Designing a minibinder against dynein axonemal light chain 1

Target, dynein axonemal light chain 1 from Bilateria: MAKATTIKEALARWEEKTSQKPSEAREIKLYAQIPPIEKMDASLSTLSNCEKLSLSTNCIEKIANLNGLKNLRILSLGRNNIKNLNGLEAVGDTLEELWISYNFIEKLKGIHVMKKLKILYMSNNLVKDWAEFVKLAELPCLEDLVFVGNPLEEKHSAEGNWVEEATKRVPKLKKLDGTPVIKEDEEEDN

Starting binder, 65 residues: MTIVEKIEVMVKEVLEETGKPLEEIKDLVQEVVEDEEENQKEYIFNVNKTLEEQLKEALEKFKKQ

The site ran from the target's basic helix residues R13 and K17, past a loop bearing Y31, A32 and I34, across strands carrying K29, S54, S76, W99 and Y121. The binder laid its second helix along this surface, with its first helix by target P36 and its third by target R79. All structures and binding effects here were predicted by evaluating modelled interfaces, and none was measured. Each variant edited the template, meaning the best design so far.

1. N46D left predicted binding essentially unchanged. Neither asparagine nor aspartate held a steady target contact from this binder loop position, so the new charge had no evident partner. The starting design remained the template.

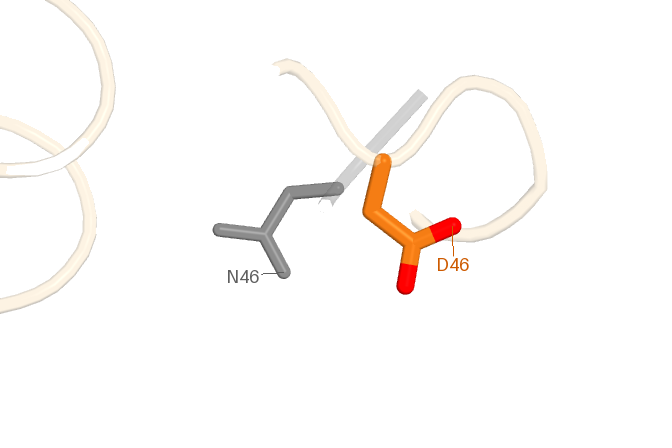
Binder edit N46D, with no target residue near enough to draw; close-ups show old side chains in gray, new ones in orange and target residues in blue. Each close-up shows one of several predicted models, with close polar atoms joined by dashes; the description keeps to bonds found in a majority of the models.

2. K41D was computed to be favorable and entered the template. The binder's loop lysine had lain against target W99 and Y121, whereas aspartate made no lasting contact. Elsewhere, binder E34 gained a hydrogen bond to target Y31, E37 one to target S54, and E38 a salt bridge to target K29. The benefit may have come indirectly, through better seating of the second helix.

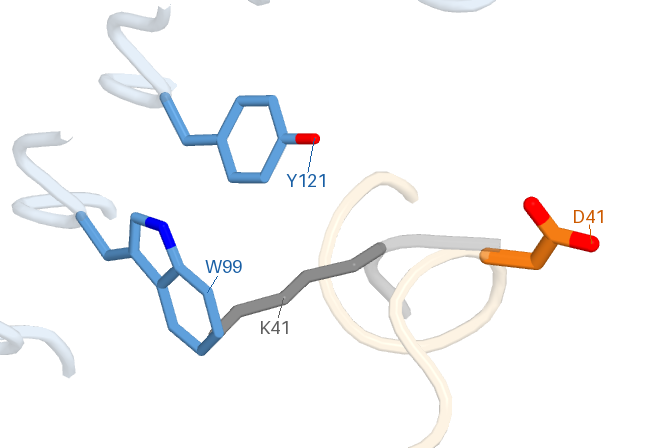
Binder edit K41D with target W99 and Y121.

3. With D27N+E37F+E38W, predicted binding stayed about level, and the template was kept. In the second helix, N27 replaced salt bridges to target R13 and K17 with hydrogen bonds. F37 gave up hydrogen bonds to target S54, S56 and S76 but packed against S76 and W99. W38 rested on target K52, losing salt bridges but also a nearby like charge, target E27. Gains and losses may have cancelled.

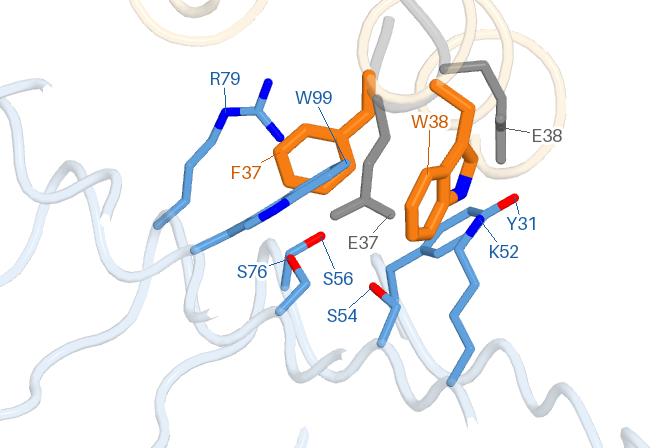
Binder edits E37F+E38W with target Y31, K52, S54, S56, S76, R79 and W99.

4. E36P was computed to be neutral and was not adopted. The binder's glutamate had formed a salt bridge with target R79, while proline leaned on target S56. Since proline also tends to strain a helix, the result suggested a tolerant position.

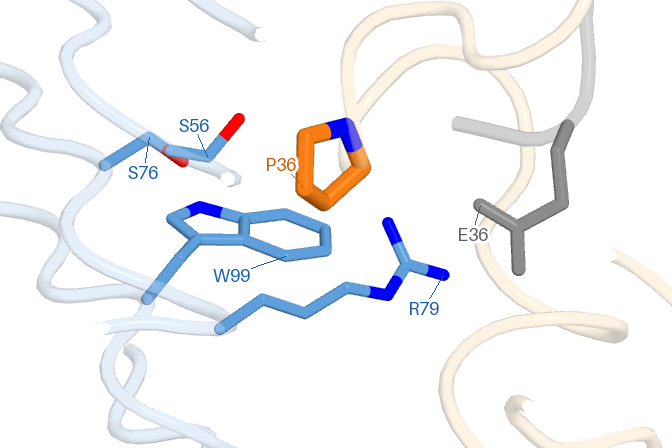
Binder edit E36P, the old binder overlaid on the new pose, with target S56, S76, R79 and W99.

5. T2S+E42K+V47G brought a predicted gain, and all three edits were carried forward. Binder positions 2 and 42 had no steady target contact before or after. In the third helix, G47 kept the backbone hydrogen bond to target Y102 without valine's side-chain packing. Binder E37 newly packed against target Y31, and Q40 replaced Y43 against target Y121. No single edit could be credited.

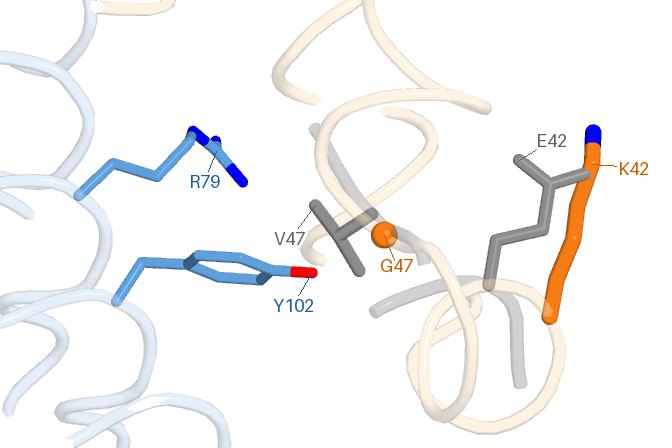
Binder edits V47G+E42K with target R79 and Y102.

6. Predicted binding was weaker with D27E, so aspartate stayed. From the second helix it had bridged both target R13 and K17, whereas glutamate paired only with K17. The charge was the same, so the extra methylene probably put the carboxylate out of register. Asparagine, which matches aspartate's length, had reached both partners in variant 3.

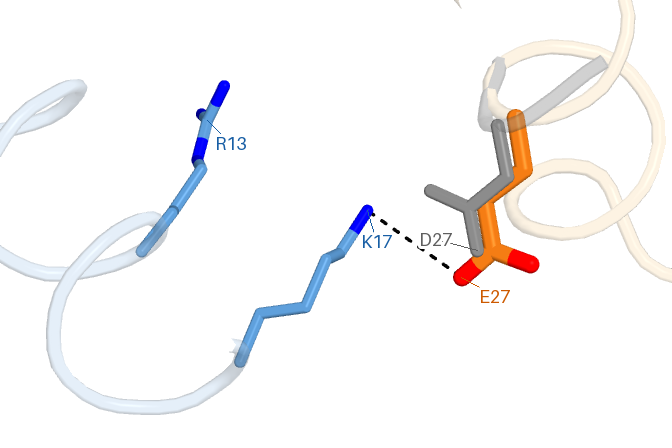
Binder edit D27E with target R13 and K17.

7. V33A made no appreciable difference to predicted binding, and valine was retained. It had packed against target Y31 and A32 from the second helix; alanine still reached Y31. The contact with A32 apparently contributed little.

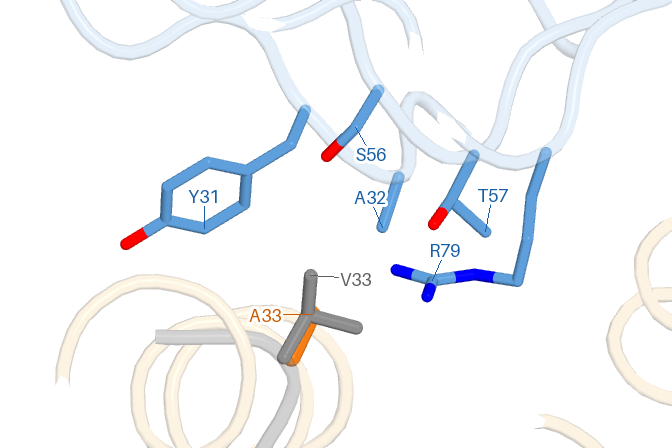
Binder edit V33A with target Y31, A32, S56, T57 and R79.

8. E34T was computed to be unfavorable and was dropped. This second-helix glutamate had formed a salt bridge with target K29 while both packing against and hydrogen bonding to target Y31. Threonine only grazed Y31, probably because a short, neutral side chain could neither span the gap nor complement the lysine.

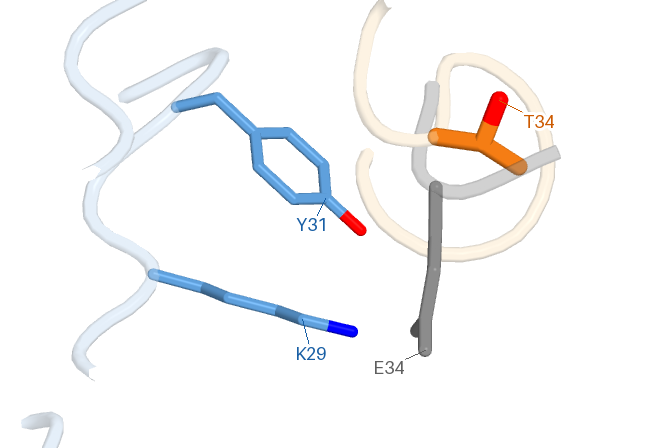
Binder edit E34T with target K29 and Y31.

9. For T50I, predicted binding was stronger, and isoleucine joined the template. Neither residue made steady contact with the target from this third-helix position, and no other contacts changed. The contacts therefore did not explain the gain, though an effect on the binder's own fold was possible.

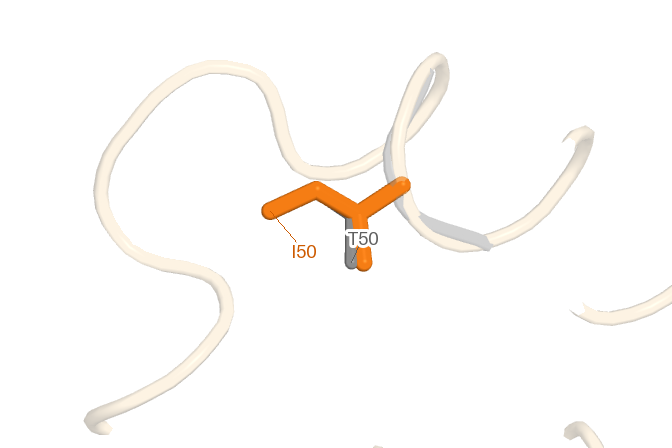
Binder edit T50I, with no target residue close enough to show.

10. V33I gave neither a predicted gain nor a loss, leaving the template as it was. Isoleucine kept the packing on target Y31 but not A32, and binder V29 lost touch with target I34. Together with V33A, this suggested some freedom in aliphatic size here.

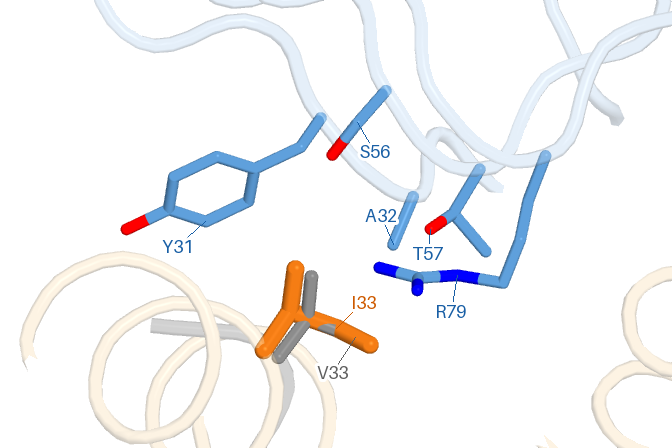
Binder edit V33I with target Y31, A32, S56, T57 and R79.

11. Q30H+V33I+N48V produced a large predicted loss and was discarded. Binder Q30 had hydrogen bonded to target R13, K17 and the Y31 backbone. Histidine packed on Y31 and A32 and bonded to the A32 backbone, abandoning both basic residues. In the third helix, V48 still packed on target R79 and Y102 but lost the backbone hydrogen bond to Y102. I33 again touched only Y31; as it had been neutral alone, the other edits were the likelier causes.

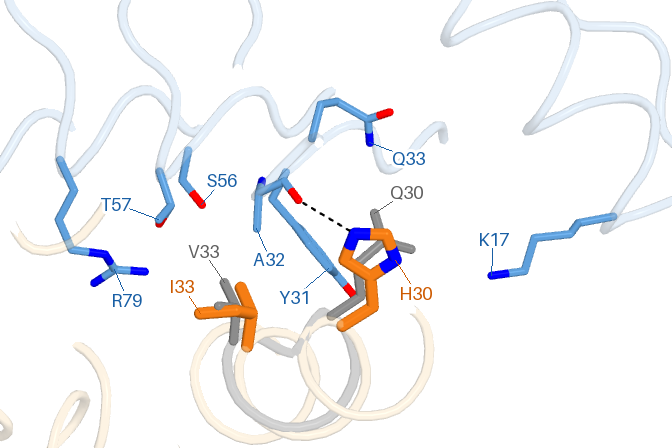
Binder edits Q30H+V33I with target K17, Y31, A32, Q33, S56, T57 and R79.

12. Q30D+N48Q+L51Y was computed to be unfavorable, and the template stood. Binder D30 kept only the packing on target Y31, perhaps being too short for glutamine's hydrogen bonds despite a charge suited to target R13 and K17. Binder E23 and K26 also lost contact with R13. In the third helix, Q48 gained a hydrogen bond to target R79 and Y51 one to target T57, but the combination still fell short.

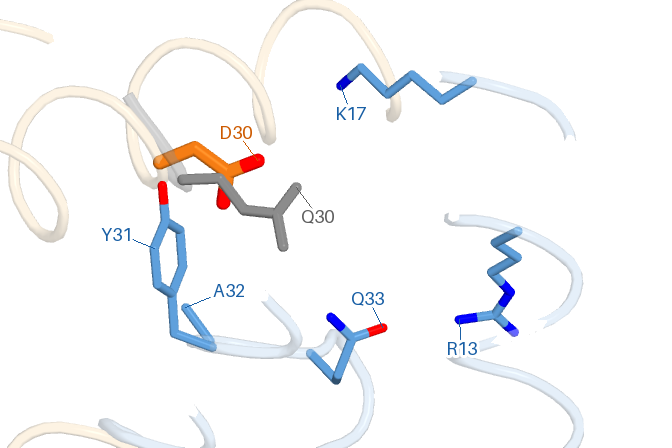
Binder edit Q30D with target R13, K17, Y31, A32 and Q33.

13. Predicted binding held steady with N48E, which was not taken forward. Glutamate preserved the binder's packing and backbone hydrogen bond with target Y102 but lost the packing on target R79. It formed no salt bridge there, a reminder that neighboring opposite charges need not pair.

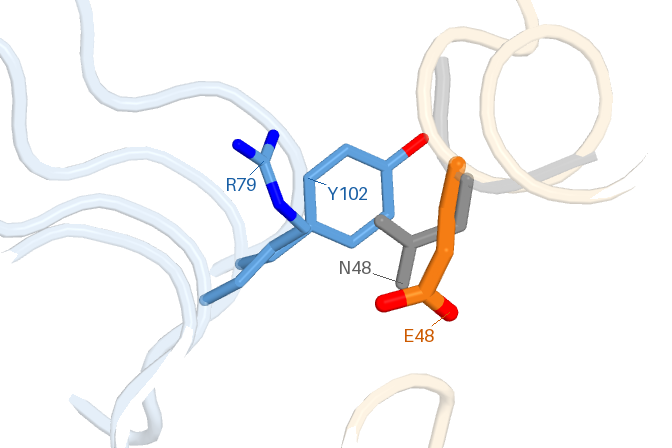
Binder edit N48E with target R79 and Y102.

14. K26L+Q30Y+E36D gave weaker predicted binding and was set aside. Binder L26 still packed on target I34 but lost lysine's hydrogen bond to that backbone and its packing on target R13. Y30 stayed against target Y31 and bonded to the K29 backbone, giving up R13 and K17. D36 kept the salt bridge to target R79. Binder E23 and D27 also lost their bridges to R13, so the disruption around that arginine was a plausible cause, though no edit was isolated.

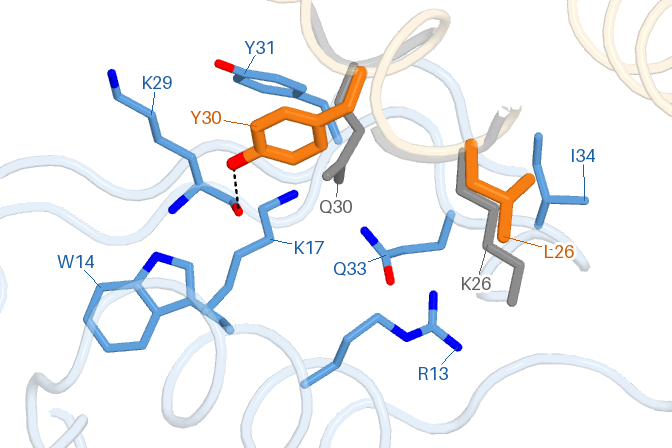
Binder edits Q30Y+K26L with target R13, W14, K17, K29, Y31, Q33 and I34.

15. I44T led to a predicted loss, so isoleucine remained. From the binder's loop it had packed against target V146 and D177, whereas threonine merely brushed Y102, S123, N124 and V148. Binder Q40 also came away from target W99 and Y121. The larger hydrophobic side chain probably helped anchor the whole loop.

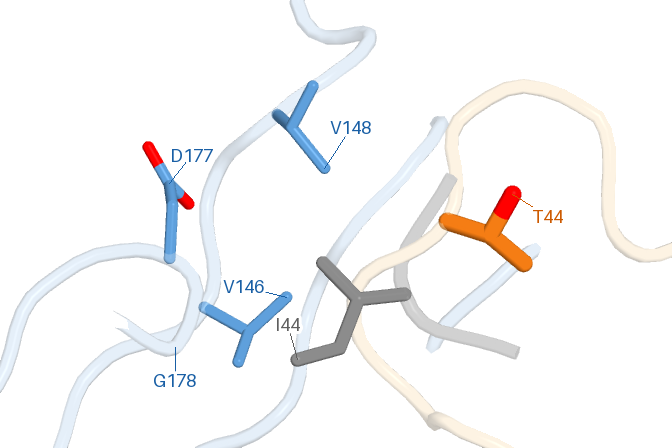
Binder edit I44T with target V146, V148, D177 and G178.

16. E37L was computed to be unfavorable and was not kept. The binder's glutamate had hydrogen bonded to target S54, S56 and S76 and packed against Y31 and W99; leucine retained only Y31. A carboxylate suits clustered hydroxyls, and leucine seemingly offered nothing in exchange. Phenylalanine in variant 3 had at least packed on S76 and W99, although its companion edits clouded that comparison.

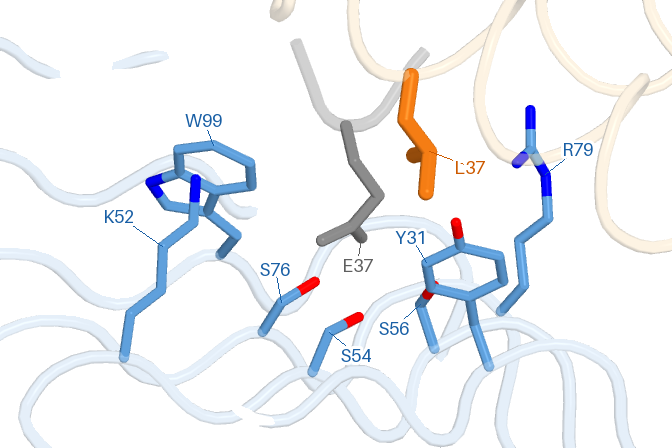
Binder edit E37L with target Y31, K52, S54, S56, S76, R79 and W99.

17. E36R had little effect on predicted binding, and the template was unchanged. The binder's arginine packed against target R79 where glutamate had formed a salt bridge. Like proline, the reversed charge was tolerated, suggesting that this bridge added little.

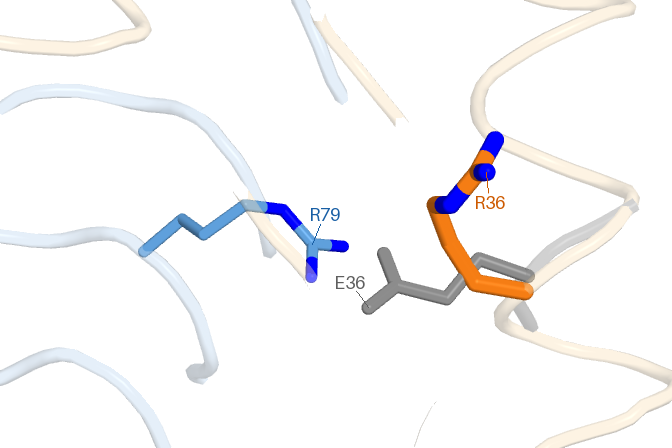
Binder edit E36R with target R79.

The best design was variant 9, carrying T2S+K41D+E42K+V47G+T50I. Its predicted binding was far stronger than the starting design's, and its interface was modelled with confidence.

Final binder: MSIVEKIEVMVKEVLEETGKPLEEIKDLVQEVVEDEEENQDKYIFNGNKILEEQLKEALEKFKKQ

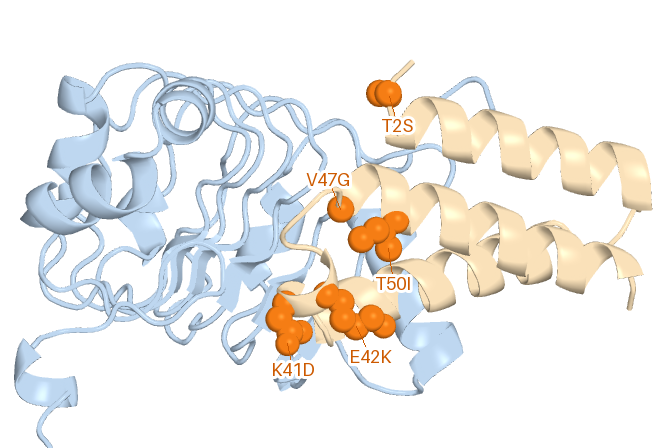
The final complex, with the target in pale blue, the binder in pale orange and side chains differing from the start as orange spheres.

The predictions favored a polar second helix with side chains of the right reach: aspartate at binder position 27 for target R13 and K17, glutamate at 34 for K29 and Y31, and glutamate at 37 for the serine cluster. They also favored keeping Q30, since every variant replacing it scored a predicted loss, though always alongside other edits. Hydrophobic I44 suited the patch at target V146. Binder V4, V11 and V29 supplied further packing around target P36 and I34 but were never varied, and the backbone at 47 and 48 bonded to target Y102.

Away from direct contact, the predictions preferred D41 and I50, and the combination of S2, K42 and G47. Binder positions 33, 36, 46 and 48 tolerated the single edits tried. The changes they argued against were lengthening D27, shrinking E34 or I44 to threonine, placing leucine at 37, and combinations that loosened the binder's hold on target R13.